Biochemist: The binder covers a mostly helical surface of a DUF4254 domain-containing protein from Nocardia, where aromatic and aliphatic side chains lie among charged ones.

Target: MTSSLWQRQLWSPADAGVAAYGDEATDAESLLSPDQLLAAIAGRLADPFPLITWARELGDLHAALISAVLNPRQNAPEVTEAALCSDIAKVIDKINSWAASSVRHDRCARRHTHTFGEVISQVAKTYAEAWWTVLHSDCEELRHSAWVHLGEVRDGYAHLIGDIRAGRVQLPRGWRGIRHTRPAE

Starting minibinder: DFEELMEELREIAKSTNDVEVIEEAIVILMFFYAKYHHPDPGGGLSEEEIKEFDALLFALREKYQKLKNR

Here is the predicted structure of the unmutated complex.
């Protein structure tokens, strides 16, 4: 079965930080590996760990967004696109809140310019684009270019995780926007 | 491990009509490419490996689309 090949090669439940789920600030080892992140985005991990769940949701949302953008004959495409973008922002906020409470930060380390949720969302977007080229493109050059780009963002995530674990970088807490403050009256 | 993975995926392309298994095989192939094909010196897949990769992808995609688009 391909599922057992997938799990044998790419995923160990013990490596996902299941024991550190949800309750206390933990070290950076609770972060997914690049391969675990991609498998979660693709919906190939069946683990209730919140980061895995949110990564899968981002994969689904970005796939739906591509579909909404490329099929303009759907009802109210701007409303559908806006709703999907709002849902993506909500999942980004959940990941950022989790990272702020669950990932230890070295106060002296420099801050990374993007939030953790933003980084994961970019990986999920790039995966959805690469998958689109499988289904809908006969252009070999476009397909290989999209897949090289997926490799590039995978490697970028890997470097970020390594930097966090080594204490060279801390994650920003994220900006929740003005929606969490009273509007000007 | 490349040749072993490719052989398993080729067998899947020939032997199954389960669309979920075919989809998983395509995802695995895509992630393998993303992990191991680098433009940097000393890394990446050879021209022959890329051709084998494309041939397998095409076979899997054709089967996938037949199963999804009937």
């Amino acid at each position: 079965m391909t599922s057992s090949l997938w799990q044998r090669q790419l995923w160990s439940p013990a490596d996902a930080g299941v024991a550190a789920y949800g309750d206390e600030a933990t070290d950076a080892e609770s972060l997914l590996s690049p391969d675990q992140l991609l498998a979660a985005i693709a919906g190939r991990l069946a683990d209730p760990f919140p980061l895995i769940t949110w990564a899968r949701e981002l994969g689904d949302l970005h796939a739906a967004l591509i579909s909404a953008v490329l099929n303009p004959r759907q009802n109210a495409p701007e409303v559908t696109e806006a709703a999907l973008c709002s849902d993506i922002a909500k999942v980004i906020d959940k990941i950022n809140s989790w990272a702020a409470s669950s990932v230890r930060h070295d106060r002296c380390a420099r801050r990374h310019t993007h939030t953790f949720g933003e980084v994961i969302s970019q990986v999920a977007k790039t995966y959805a684009e690469a998958w689109w080229t499988v289904l809908h493109s006969d252009c070999e050059e476009l397909r290989h270019s999209a897949w090289v780009h997926l490799g590039e963002v995978r490697d970028g995530y890997a470097h970020l995780i390594g930097d966090i674990r080594a204490g060279r970088v801390q994650l920003p807490r994220g900006w929740r926007g003005i929606r969490h403050t009273r509007p000007a009256e | 491990d490349f040749e072993e993975l490719m052989e398993e995926l080729r067998e899947i392309a020939k032997s199954t009509n389960d669309v979920e298994v075919i989809e998983e095989a395509i995802v695995i192939l895509m992630f393998f490419y993303a992990k191991y094909h680098h433009p940097d010196p000393g890394g990446g897949l050879s021209e022959e490996e890329i051709k084998e990769f494309d041939a397998l992808l095409f076979a899997l995609r054709e089967k996938y689309q037949k199963l999804k688009n009937r």

Structural biologist: Every structure and binding outcome we discuss is computed, not measured. Each candidate carries mutations in the binder and is compared with the current lead, initially the starting design.

Biochemist: Do Ile26Phe, Phe31Leu and Lys35Arg help or harm binding?

Structural biologist: They harm it greatly, by prediction. Leu31 keeps the target's Leu38 and gains Gln9, but loses Trp6, Ala42 and Tyr127. Phe26 retains its partners, and Arg35 still pairs with the target's Asp35. No single mutation can be blamed.

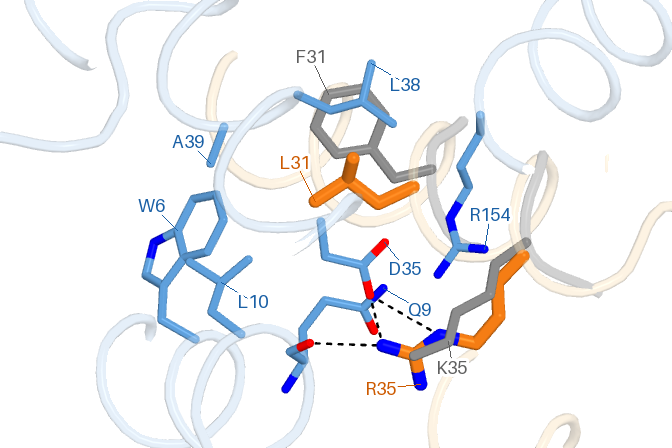
Phe31Leu and Lys35Arg near the target's Trp6, Leu38 and Asp35, with old side chains gray, new ones orange and target residues blue. These views use one predicted model apiece and draw its polar contacts as dashes; the text counts only contacts that most of the models share.

Biochemist: Is binding diminished with Ile26Val, Met30Lys and Tyr64Leu?

Structural biologist: Predicted binding is severely diminished, and the candidate finds no reliable placement. Met30 lay against the target's Tyr127, Ala130, Trp131, Val134 and Trp147. Burying a charge there is probably costly, although the other mutations also shrink side chains that touched the target.

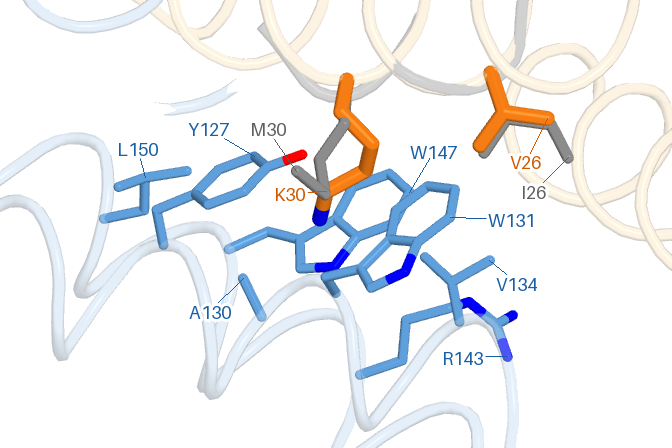
Met30Lys and Ile26Val, laid onto the earlier pose, near the target's Tyr127, Trp131 and Trp147.

Biochemist: Better, worse or a tie for Ile28Met with Phe31Tyr?

Structural biologist: Worse, as modelled. Met28 adds the target's Leu10. Tyr31 hydrogen-bonds to the target's Asp35 but leaves Trp6, Ala42 and Tyr127, so the polar bond may not repay the lost packing.

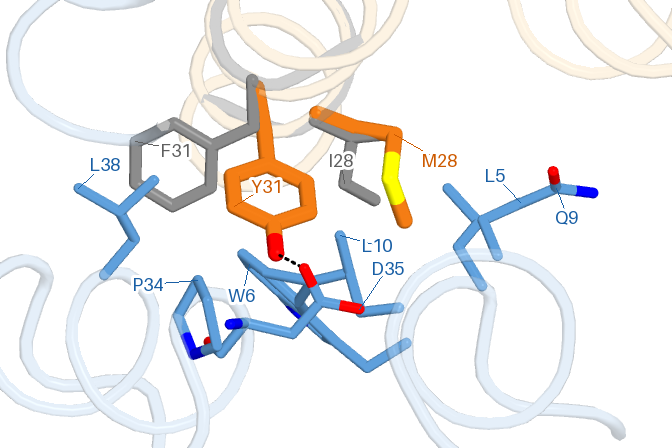
Phe31Tyr and Ile28Met near the target's Trp6, Leu10 and Asp35.

Biochemist: What do Ile12Met, Glu24Pro and Phe31Ile do to binding?

Structural biologist: They are predicted to harm it. Pro24 gives up the salt bridge to the target's Arg44 and may strain the binder's second helix. Ile31 reaches only the target's Leu38 and Ala39, and Met12 makes no lasting contact.

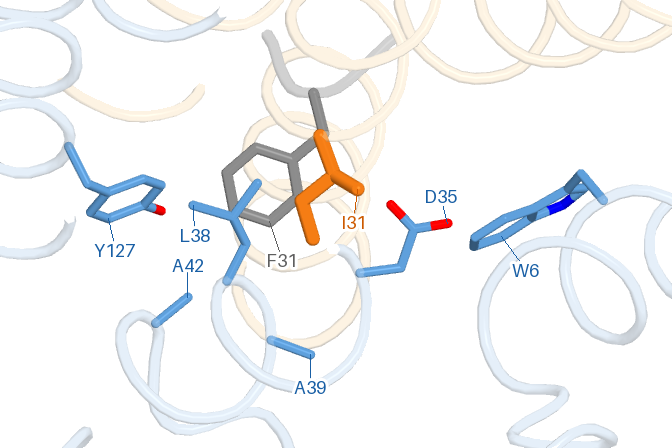
Phe31Ile near the target's Trp6, Leu38, Ala39 and Tyr127.

Biochemist: Do Ile26Val and Met30Gly weaken binding?

Structural biologist: Yes, in the prediction. Val26 still meets the target's Trp131 and Val134, but Gly30 merely grazes Trp147. I infer that removing methionine's side chain leaves the hydrophobic patch underfilled.

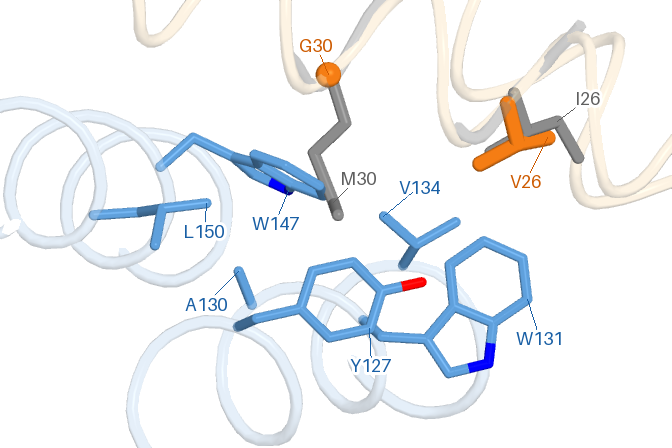
Met30Gly and Ile26Val near the target's Trp131, Val134 and Trp147.

Biochemist: How would you tag Glu20Asp, Glu24Asp and Arg70Gln?

Structural biologist: Better by prediction, making this the current lead. The shorter Asp24 keeps the salt bridge to the target's Arg44 and trades Thr2 for packing against Trp6. Asp20 and Gln70 have no persistent partners, though either could contribute indirectly.

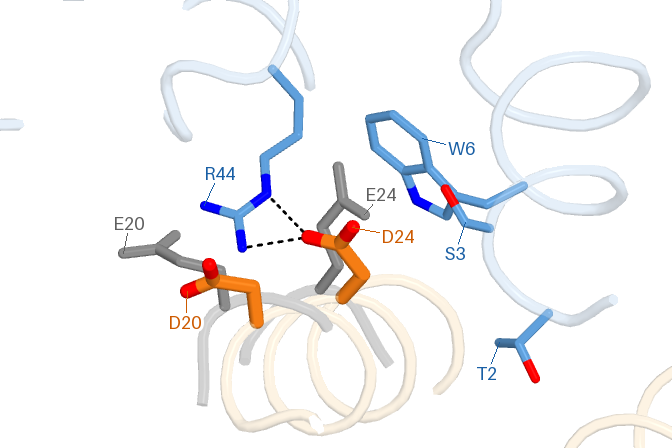
Glu24Asp and Glu20Asp near the target's Thr2, Trp6 and Arg44.

Biochemist: Do Tyr33Phe and Lys66Arg help or hurt?

Structural biologist: Neither, really, as computed, so the lead stays. Either ring at 33 rests on the target's Trp147, suggesting the hydroxyl is dispensable. Position 66 stays clear of the interface.

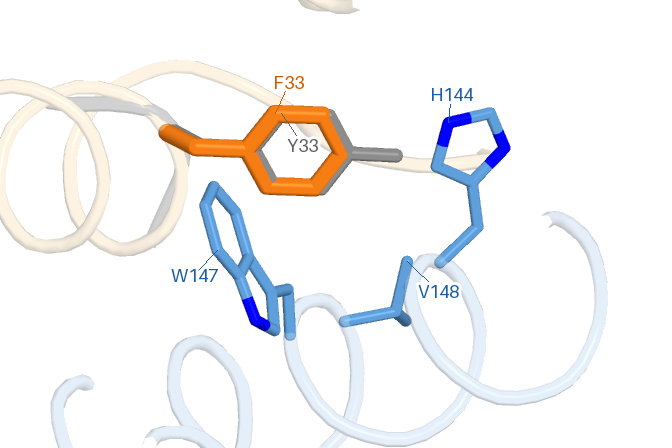
Tyr33Phe near the target's His144, Trp147 and Val148.

Biochemist: Does binding suffer with Asp24Glu, Ala34Asp and Leu57Val?

Structural biologist: Yes, predicted binding falls sharply, and the binder shifts. Position 34 moves from the target's Leu150 to Val148, Val57 loses Val134 and Trp147, and Glu24 keeps Arg44 but loses Trp6. A carboxylate on nonpolar surface and a shortened side chain at 57 are both plausible causes.

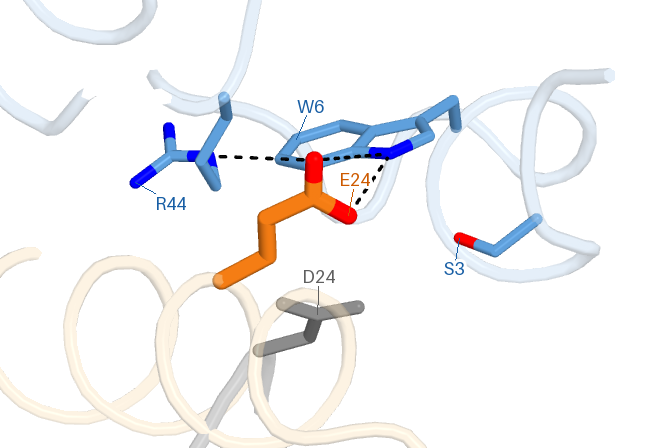
Asp24Glu near the target's Trp6 and Arg44.

Biochemist: Your verdict on Ile12Thr with Pro41Arg?

Structural biologist: Better, as modelled, and it becomes the current lead. Pro41 had no regular partner, whereas Arg41 reaches from the binder's loop to form a salt bridge with the target's Asp155. Thr12 leaves the target's Thr2 and just brushes Leu5. The new charge pair is the likelier explanation, but it isn't isolated.

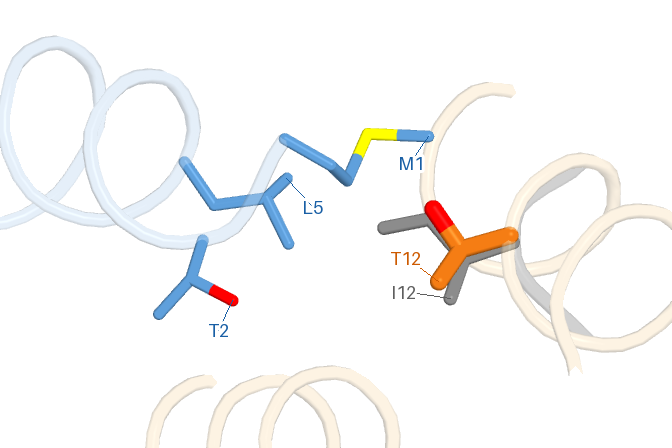
Ile12Thr near the target's Met1, Thr2 and Leu5.

Biochemist: Are Ile26Met and Met30Leu helpful or harmful?

Structural biologist: Helpful, the prediction says, and both carry forward into the current lead. Met26 keeps the target's Trp131 and Val134. Leu30 retains all of methionine's partners and adds Val134, which Met30 did not reach in the previous lead. Together they may fit this nonpolar surface more snugly.

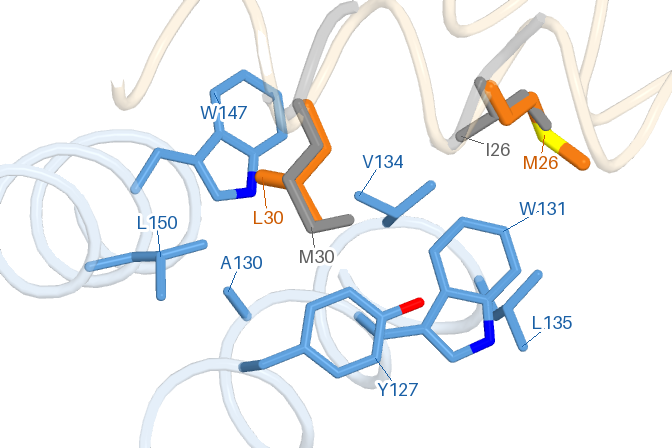
Met30Leu and Ile26Met near the target's Trp131, Val134 and Trp147.

Biochemist: Is binding reduced by Ile28Leu and Tyr64Phe?

Structural biologist: No, it is predicted to be about level, and the lead stands. Leu28 keeps the target's Trp6 while exchanging Leu5 for Leu10. Phe64 lies against the target's Leu135, as tyrosine did.

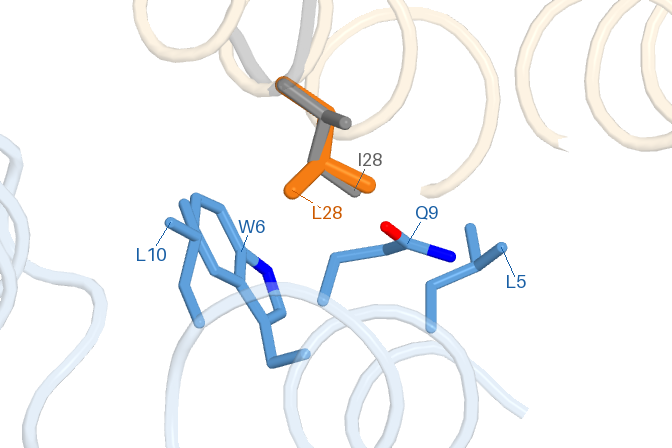
Ile28Leu near the target's Leu5, Trp6 and Leu10.

Biochemist: Better, worse or a tie for Phe31Leu with Tyr33Phe?

Structural biologist: A computed tie, so neither is kept. Leu31 loses the target's Trp6, Leu10 and Ala39 but holds Leu38 and Tyr127, while Phe33 adds Val148. Leucine is tolerated here, so it may not explain the first candidate's decline, where it also lost Tyr127.

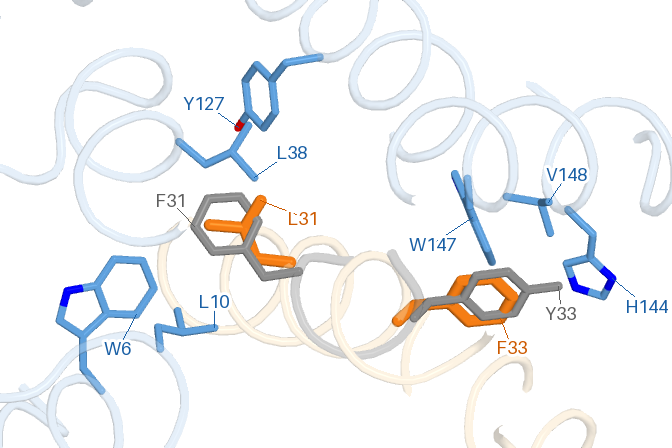
Phe31Leu and Tyr33Phe near the target's Leu38, Tyr127 and Trp147.

Biochemist: Do Thr16Ser, Leu57Ile and Phe58Leu help or harm?

Structural biologist: Neither, by prediction, leaving the lead in place. In the binder's third helix, Ile57 preserves contact with the target's Val134 and Trp147, and Leu58 with Arg143. Position 16 remains outside the interface.

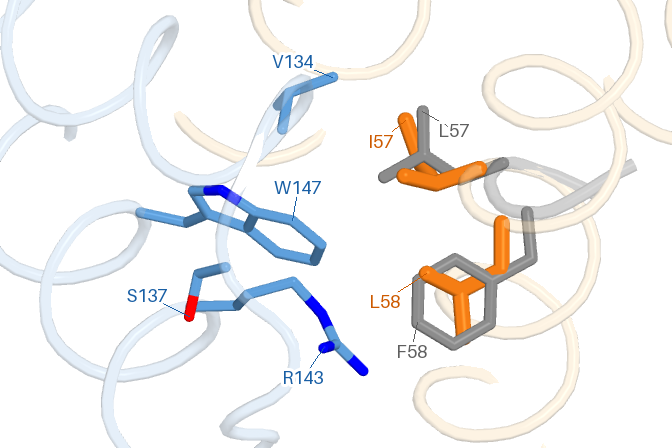
Leu57Ile and Phe58Leu near the target's Val134, Arg143 and Trp147.

Biochemist: Is binding diminished with Leu5Gln and Leu57Tyr?

Structural biologist: No, modelled binding is about the same, and the lead is unchanged. The binder's Gln5 largely lets go of the target's Gln9. Tyr57 keeps its packing, adds the target's Arg143 and hydrogen-bonds to the Val134 backbone. However, the binder's Arg61 loses two backbone bonds and Asp54 its salt bridge, perhaps cancelling the gains.

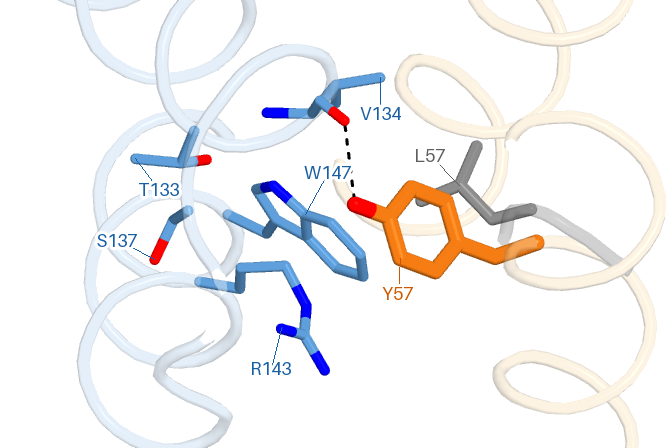
Leu57Tyr near the target's Val134, Arg143 and Trp147.

Biochemist: Which tag fits Tyr33Leu with Leu57His?

Structural biologist: Worse, as predicted. Both still touch the target's Trp147, and His57 keeps Val134, so the contacts don't explain it. Losing the ring at 33 or placing a polar imidazole at 57 might matter.

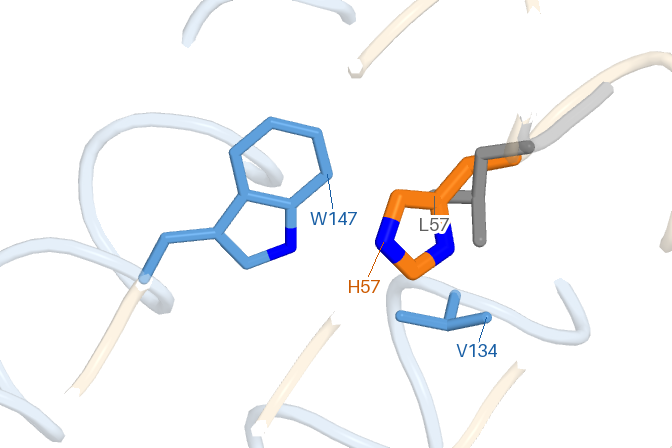
Leu57His near the target's Val134 and Trp147.

Biochemist: Which design comes out best overall?

Structural biologist: The lead carrying Ile12Thr, Glu20Asp, Glu24Asp, Ile26Met, Met30Leu, Pro41Arg and Arg70Gln. It is predicted to bind far better than the start, with a confidently modelled interface.

Its sequence: DFEELMEELRETAKSTNDVDVIEDAMVILLFFYAKYHHPDRGGGLSEEEIKEFDALLFALREKYQKLKNQ

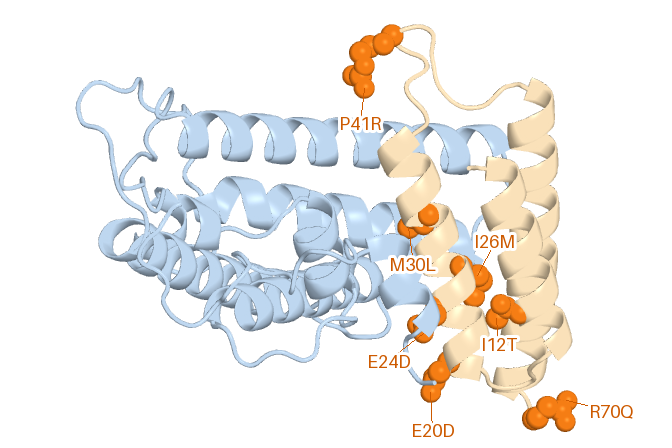
The whole final complex, with the target pale blue, the binder pale orange and side chains that differ from the start as orange spheres.

Biochemist: What does this target want from a binder?

Structural biologist: The predictions favor a nonpolar face on the binder's second helix: Met26 and Leu30 against the target's Trp131 and Val134, Val27 and Ile28 against Trp6, and Ala34 against Leu150. Position 31 suits phenylalanine, or leucine in the right setting, reaching the target's Leu38 and Tyr127. The target's Trp147 is well served by an aromatic ring at 33 and leucine, isoleucine or tyrosine at 57.

Around that core, they favor complementary charges: binder Glu23 and Asp24 with target Arg44, binder Lys35 with target Asp35, binder Arg41 with target Asp155, binder Asp54 with target Arg143, and binder Arg61 with target Asp138.

They argue against lysine or glycine at 30, proline at 24, tyrosine or isoleucine at 31, aspartate at 34, and valine or histidine at 57. Each came with other mutations, so these cautions remain inferences.